# Reading a nanobody interface with a YdhG-like protein

The target is a YdhG-like domain-containing protein: MNKKVLEYINKQKPSQKEIIERLRDIILRTYPDIEEELKMGVPWYEGKYYIVGLKDHVNLGFSIEGLSEEEKKLFEGTGKTMKHIKIFSPEEINEEKIVKLLKVVRKV

The starting binder is a nanobody: QLQLVESGGGLVQAGGSMRLSCAASGSGSYDIGGWHRQAPGKQRELVAAIVGEYADYDDSVKGRFTISRDNTKNTVYLQMNSLKVEDTAVYYCARGSLDDMKWAYWGQGTQVTVSS

This is the structural model for those sequences.
């Protein structure tokens, strides 16, 4: 249990807090041994994923290292190392889709 | 390219307060603001970061320092209260991107000296 990540989550507005909690839960259930840290002010997962609460949505970040151009199209953003998906409400969370995206990144 | 200019450093007595400012100009994409510091003989360390509306702090400054921003001025601030001699360092503002996983833009640094 990472206390700094929990503090981060508890500071979020209610909607963003719920989204972040559910995404974190999905990551930890999918990869029970994954290392979690607060880095650059947000939760990070072994440099593969991040979660950030923003004004009206949450971004779930994904490493695109080693991904094909087709795989990169699953994600949004112009980053060279990471890309993300935007989640505007808890109702948008599809756990099966999130798990599939996590596994695209962490193939090994 | 984004250019960052720090201001507000200087000499202050222990127990005092000081406010640093970091104005950004030019073009560049960033979603994180931060302040780092480097004391003599030590490695540069992150002091505070702000992403969206939320801030995080190094434990050594929590409760004493506050990071904030003014989007209309494209400026990030560091309010430093209850200053200690141990806070003496060169303070660098930085801007970064989570998707690039780095602090991509740095100011030149401003000296903060806390006298006993």
């Amino acid at each position: 249990m990472n206390k700094k990540v929990l503090e981060y989550i508890n500071k979020q507005k209610p909607s963003q807090k719920e989204i972040i909690e559910r995404l974190r839960d999905i990551i930890l259930r999918t990869y029970p041994d994954i290392e979690e840290e607060l880095k650059m002010g947000v939760p990070w997962y072994e440099g593969k994923y991040y979660i950030v609460g923003l004004k009206d949505h949450v971004n779930l970040g994904f490493s695109i290292e080693g991904l094909s151009e087709e795989e990169k199209k699953l994600f949004e953003g112009t980053g060279k190392t990471m890309k993300h998906i935007k989640i505007f409400s808890p109702e948008e969370i599809n756990e099966e889709k999130i798990v599939k995206l996590l596994k695209v990144v962490r193939k090994v | 390219q984004l250019q960052l200019v720090e201001s507000g450093g200087g000499l202050v007595q222990a127990g005092g307060s000081m406010r640093l400012s970091c104005a950004a100009s030019g073009s560049g994409s960033y979603d994180i603001g931060g302040w780092h510091r480097q004391a003599p003989g030590k490695q540069r360390e992150l002091v505070a970061a702000i992403v969206g509306e939320y801030a995080d702090y190094d434990d050594s400054v929590k409760g004493r320092f506050t990071i904030s921003r003014d989007n209309t001025k494209n400026t990030v601030y560091l309010q430093m209260n209850s200053l200690k001699v141990e806070d003496t360092a060169v303070y660098y503002c930085a801007r970064g991107s989570l998707d690039d996983m780095k602090w991509a833009y740095w100011g030149q640094g401003t000296q903060v000296t806390v006298s006993s």

The site spans a target helix (Lys4 to Lys11), strands bearing the hydrophobic Val42, Trp44, Tyr50 and Val52, the Met40 loop, and the stretch from Thr78 to His84. The binder's CDR2 lies toward the helix and its CDR3 over the strands. Numbering is sequential along each chain and follows no antibody scheme.

All structures and effects described here come from computation rather than experiment. Each trial edits the best design so far, called the parent, and only improvements are carried forward.

## Trial 1: I32Y+L98F

What happens when two aliphatic side chains become aromatic?

Result: I32Y+L98F is predicted to destabilize the complex. In the parent, CDR1's Ile32 rests on target Met40, and CDR3's Leu98 on target Val42, Trp44, Tyr50 and Val52. The variant cannot be placed reliably, so crowding is only a possible explanation.

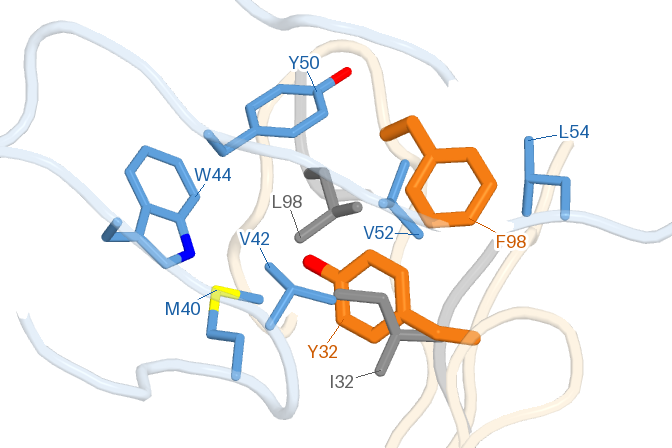
I32Y+L98F laid onto the parent's pose near target Met40, Val42 and Tyr50, with old side chains gray, new ones orange and target residues blue. Here and below, any dashes link polar atoms that lie close in one sampled model; the text goes by what most predictions agree on, which may be fewer bonds.

## Trial 2: D99W+W103Y

How does CDR3 respond to gaining one tryptophan and losing another?

Result: D99W+W103Y is predicted to destabilize the complex greatly. The edits remove the Asp99 side chain, which hydrogen-bonds to target Tyr50 and His84, and shrink the ring that meets target Met40. Either might matter, but the new pose is too uncertain to tell.

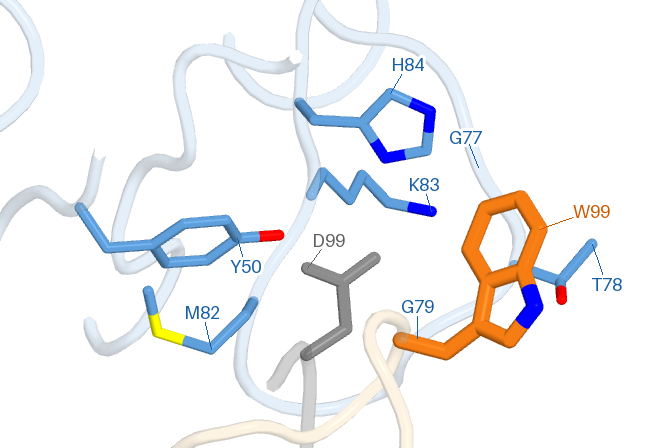
D99W beside target Tyr50, Met82 and His84.

## Trial 3: V51W+Y54R

What do added bulk and positive charge do in CDR2?

Result: With V51W+Y54R, the complex is predicted to be less stable. Binder Trp51 keeps valine's contacts with target Val42 and Val52 and adds Tyr8 and Gly41. Binder Arg54 bonds to the target backbone at Lys11, whereas tyrosine did so at Lys13. Binder Ala55, Asp56 and Leu98 all lose contacts, which may outweigh the gains.

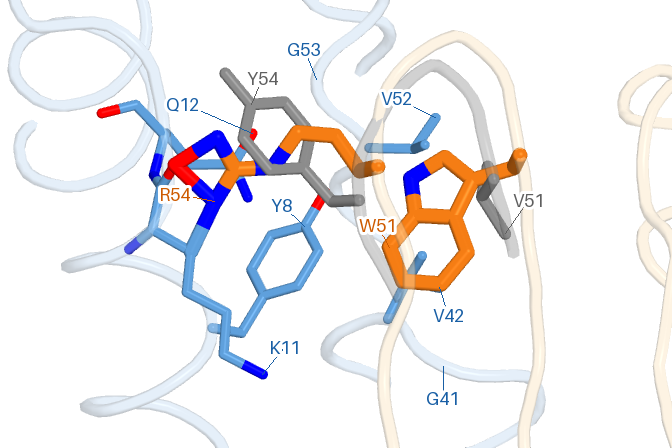
V51W+Y54R among target Tyr8, Lys11, Val42 and Val52.

## Trial 4: I32Y+A49S

What follows from adding hydroxyl groups in CDR1 and CDR2?

Result: I32Y+A49S is predicted to leave stability about unchanged, so the parent stays. Binder Tyr32 still touches target Met40 and adds a bond to its backbone, while position 49 goes from marginal contact to none that persists. Losses elsewhere, including binder Lys62's salt bridge to target Glu7, may cancel the new bond.

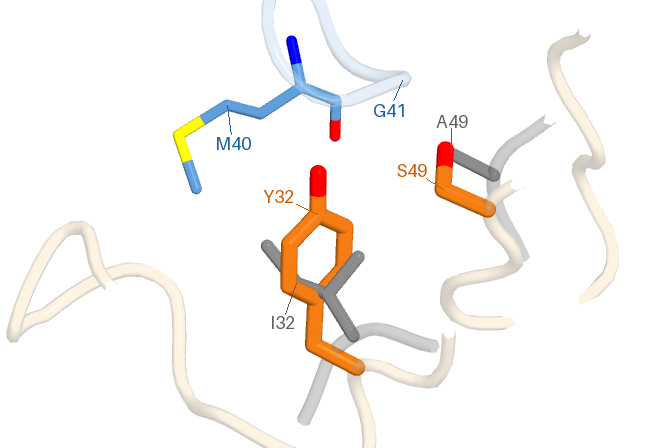
I32Y+A49S near target Met40 and Gly41.

## Trial 5: G52D+M101A

What if CDR2 gains an acid while a CDR3 side chain shrinks?

Result: G52D+M101A is predicted to stabilize the complex, and this variant becomes the parent. Binder Ala101 retains methionine's contacts with target Trp44 and Met82 but leaves Thr81. Binder Asp52, like the glycine, only skims the target around Leu54. Other hydrogen bonds come and go, and the contacts offer no clear cause.

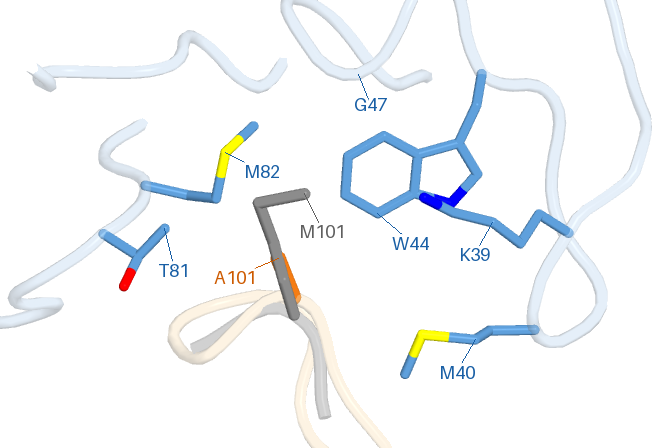
M101A beside target Trp44, Thr81 and Met82.

## Trial 6: G96I+K102G

Does it matter where CDR3 carries a glycine?

Result: A large destabilization is predicted for G96I+K102G. Both original residues merely graze target Met40, and the variant has no dependable pose. Glycine permits unusual backbone angles, so the edits may alter the loop's shape.

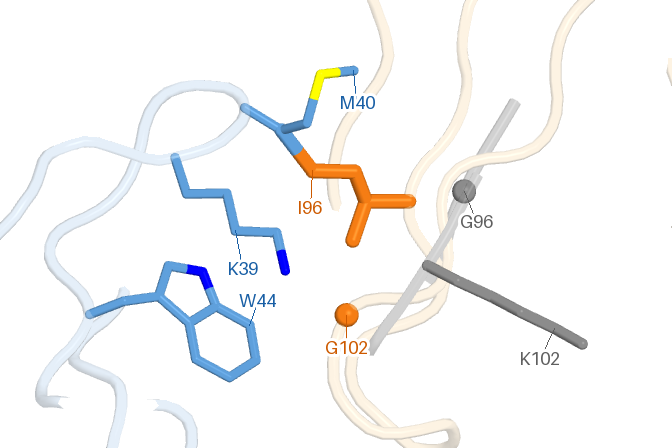
G96I+K102G near target Lys39, Met40 and Trp44.

## Trial 7: Y54H+D56K

How does CDR2 fare with a smaller ring and a reversed charge?

Result: Y54H+D56K is predicted to destabilize the complex. Where binder Tyr54 leaned on target Lys11, histidine bonds to that residue's backbone and touches Gln12. Binder Lys56 still meets target Leu38 but lacks aspartate's salt bridge to Lys4. Positive charge plausibly suits this lysine-rich helix poorly.

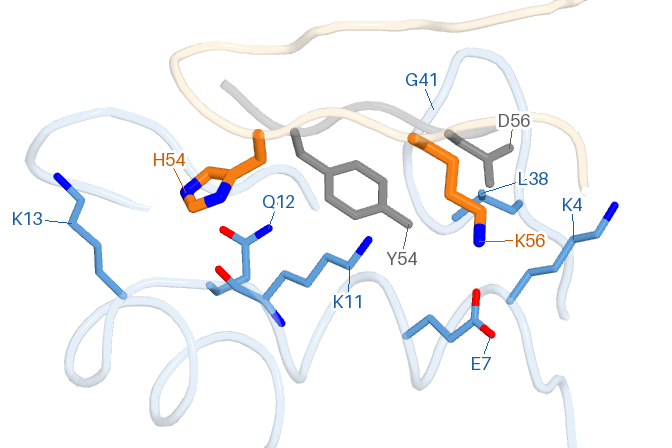
Y54H+D56K with target Lys4, Lys11, Gln12 and Leu38.

## Trial 8: D56T+S97R

What comes of removing a CDR2 acid and adding a CDR3 base?

Result: D56T+S97R is predicted to stabilize the complex greatly, and both edits are carried forward. Binder Thr56 gives up the bridge to target Lys4 but nestles against Tyr8 and Gly41 as well as Leu38. Binder Ser97 only brushed target Met40, whereas arginine hydrogen-bonds to target Thr78. Threonine's methyl group and arginine's reach may both contribute.

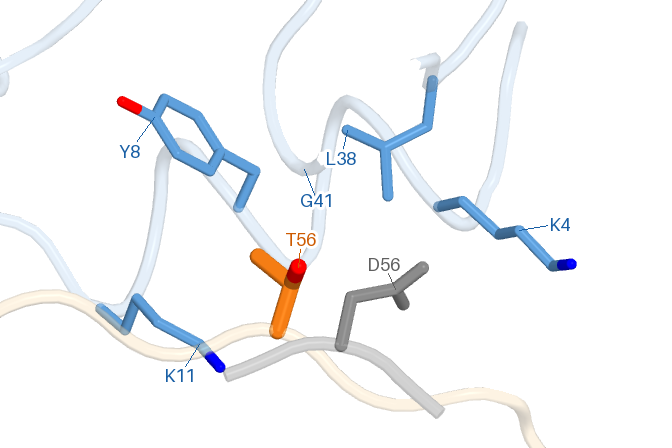
D56T among target Lys4, Tyr8, Leu38 and Gly41.

## Trial 9: T56I+W103R

Suppose position 56 turns fully nonpolar and position 103 charged?

Result: Predicted stability falls sharply with T56I+W103R, and no trustworthy pose emerges. Isoleucine may be too large for threonine's place beside target Tyr8 and Leu38, and arginine lacks the broad ring that covered target Met40.

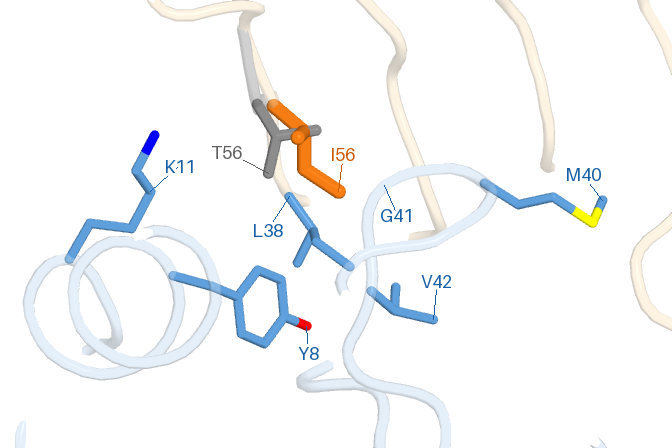
T56I laid onto the parent's pose near target Tyr8, Leu38 and Gly41.

## Trial 10: T56D+A101M

What if two positions return to their starting residues?

Result: T56D+A101M is predicted to destabilize the complex strongly. Binder Asp56 loses target Tyr8 and hardly reaches Leu38 or Gly41, while binder Met101 touches target Tyr50 as well as Trp44. The pose shifts, and binder Glu53 loses its salt bridge to target Lys13. Arg97 remains, so it appears insufficient to sustain the binder's earlier gains.

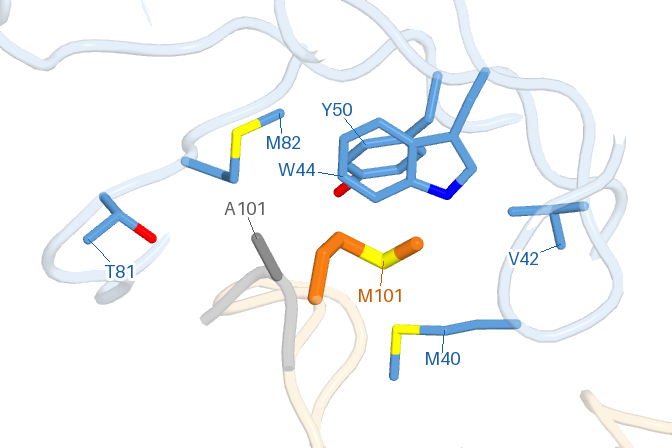
A101M beside target Trp44, Tyr50 and Met82.

## Trial 11: V51F+D100N

How do a ring in CDR2 and a neutral amide in CDR3 play out?

Result: The complex is predicted to be far less stable with V51F+D100N. The binder docks differently: position 51 moves from target Val52 to Val42 and Tyr50, and position 100 from the fringe of the target's Lys80 loop to Lys39. As with tryptophan earlier, a ring may fit poorly at 51.

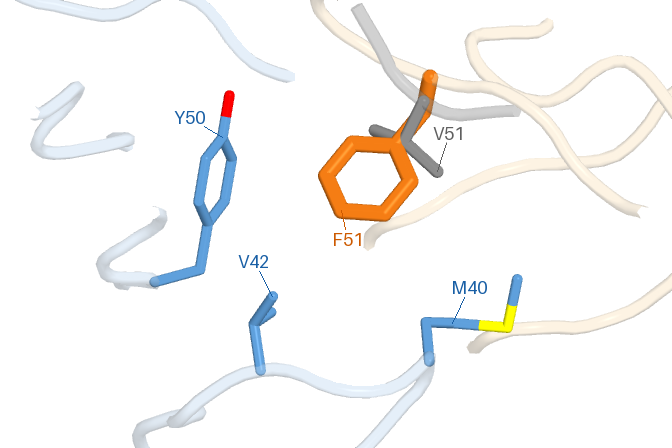
V51F near target Met40, Val42 and Tyr50, with the parent laid onto the new pose.

## Trial 12: T56N+A101G

What is the effect of an amide at 56 and no side chain at 101?

Result: T56N+A101G is predicted to destabilize the complex. Binder Asn56 loses threonine's close fit against target Tyr8, Leu38 and Gly41, and binder Gly101 scarcely reaches target Trp44. Each edit removes a methyl group, suggesting that small nonpolar contacts count.

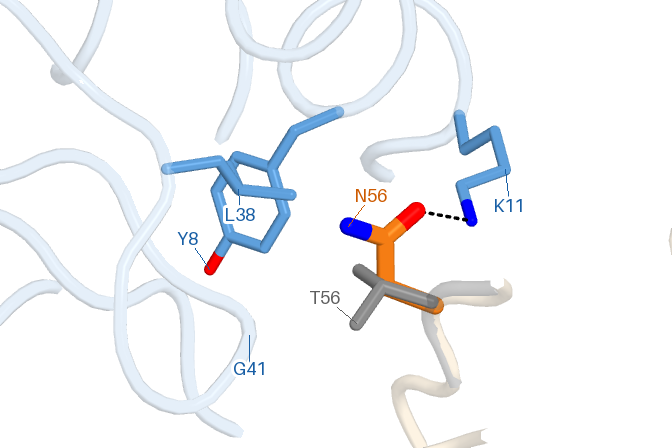
T56N with target Tyr8, Lys11, Leu38 and Gly41.

## Trial 13: I32F+T56I

What does more hydrophobic bulk do in CDR1 and CDR2?

Result: For I32F+T56I, the prediction is a much less stable complex. In a different pose, binder Phe32 stays on target Met40, and position 56 joins it, abandoning target Tyr8, Leu38 and Gly41. Both Ile56 variants fare badly, though neither isolates that edit.

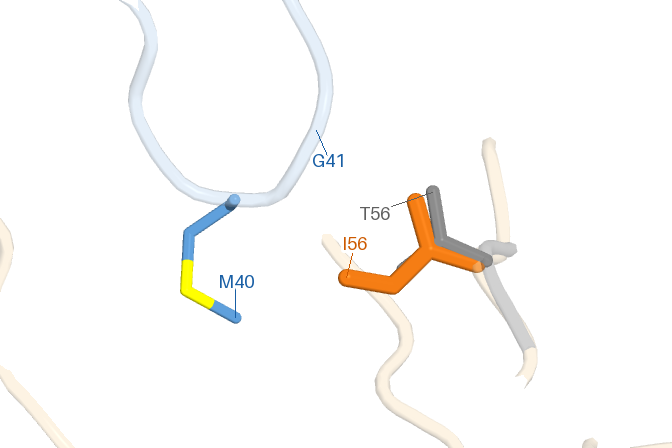
T56I near target Met40 and Gly41, with the parent laid onto the new pose.

## Trial 14: D52G+L98K

What happens when CDR2 loses a charge and CDR3 gains one?

Result: D52G+L98K is predicted to destabilize the complex severely. The pose changes, and binder Gly52 loses aspartate's hold on target Leu54 and Lys55. Position 98 leaves target Val42, Tyr50 and Val52 for Glu65 and Thr81, perhaps because burying lysine in a hydrophobic patch is costly.

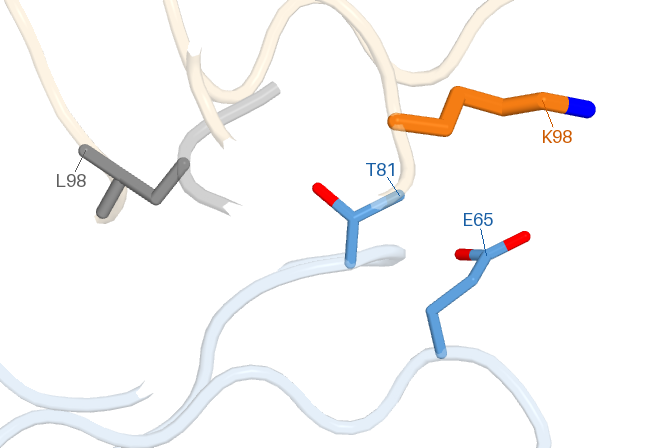
L98K near target Glu65 and Thr81, with the parent laid onto the new pose.

## Trial 15: I32A+D52S

How do smaller side chains fare in CDR1 and CDR2?

Result: I32A+D52S is predicted to stabilize the complex, giving a new parent. Binder Ala32 largely withdraws from target Met40, and binder Ser52 keeps target Leu54 but releases Lys55. Meanwhile, binder Val51 and Tyr54 regain target Val42 and Lys11, respectively, so the trimming may let CDR2 settle better.

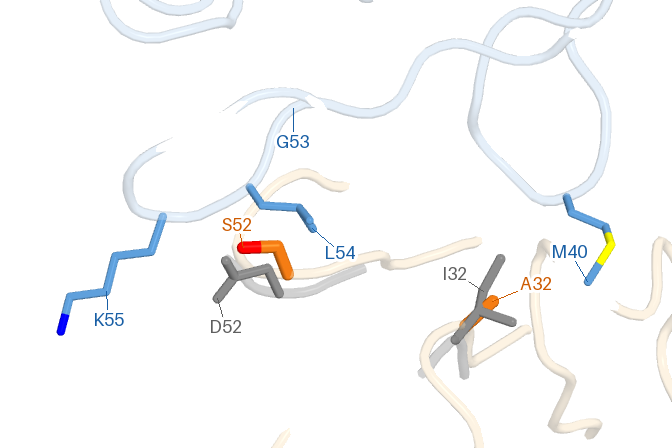
I32A+D52S with target Met40, Leu54 and Lys55.

## Trial 16: Y54L+D99W

What if two hydrogen-bonding side chains give way to more hydrophobic ones?

Result: Y54L+D99W is predicted to destabilize the complex greatly. The binder reorients, taking position 54 from target Lys11 and Gln12 to Trp44, Tyr50 and Val52. Binder Trp99 meets target Glu65, and aspartate's bonds to target Tyr50, Met82 and His84 vanish. Their loss may contribute, although D99W is never tested alone.

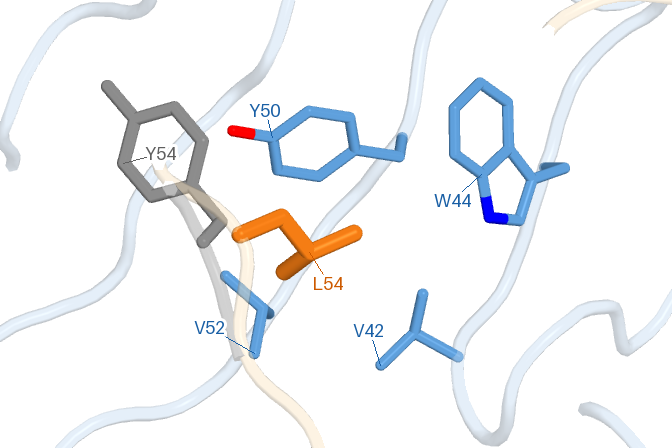
Y54L near target Trp44, Tyr50 and Val52, with the parent laid onto the new pose.

## The final design: I32A+G52S+D56T+S97R+M101A

The best design comes from trial 15 and is predicted to form a far more stable complex than the start: QLQLVESGGGLVQAGGSMRLSCAASGSGSYDAGGWHRQAPGKQRELVAAIVSEYATYDDSVKGRFTISRDNTKNTVYLQMNSLKVEDTAVYYCARGRLDDAKWAYWGQGTQVTVSS

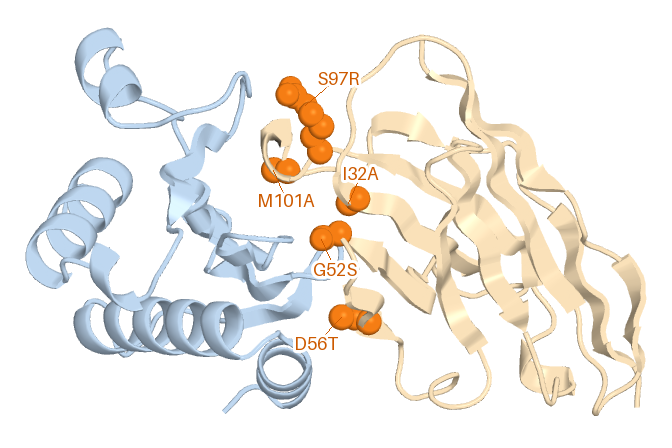
The final complex, with the target pale blue, the binder pale orange and side chains that differ from the start as orange spheres.

## What this target wants

Because the edits come in pairs, preferences at single positions are inferences.

In CDR3, the predictions favor a medium aliphatic Leu98 on target Val42, Tyr50 and Val52, and a hydrogen-bond acceptor, Asp99, facing target Tyr50 and His84. Around these, a long Arg97 reaches target Thr78, a small Ala101 meets target Trp44, and an aromatic Trp103 covers target Met40.

In CDR2, they favor a compact Val51 on target Val42 and Val52, Tyr54 along target Lys11 to Lys13, and a small, neutral Thr56 beside target Leu38. Binder Glu53 and Lys62 supply salt bridges to target Lys13 and Glu7, and small residues suffice at binder positions 32 and 52.

The predictions disfavor binders with rings at 51, 98 or 99, lysine at 98, or replacements for Tyr54, Thr56 or Trp103, as well as those that relocate the CDR3 glycine. Overall, they favor a close fit over added bulk.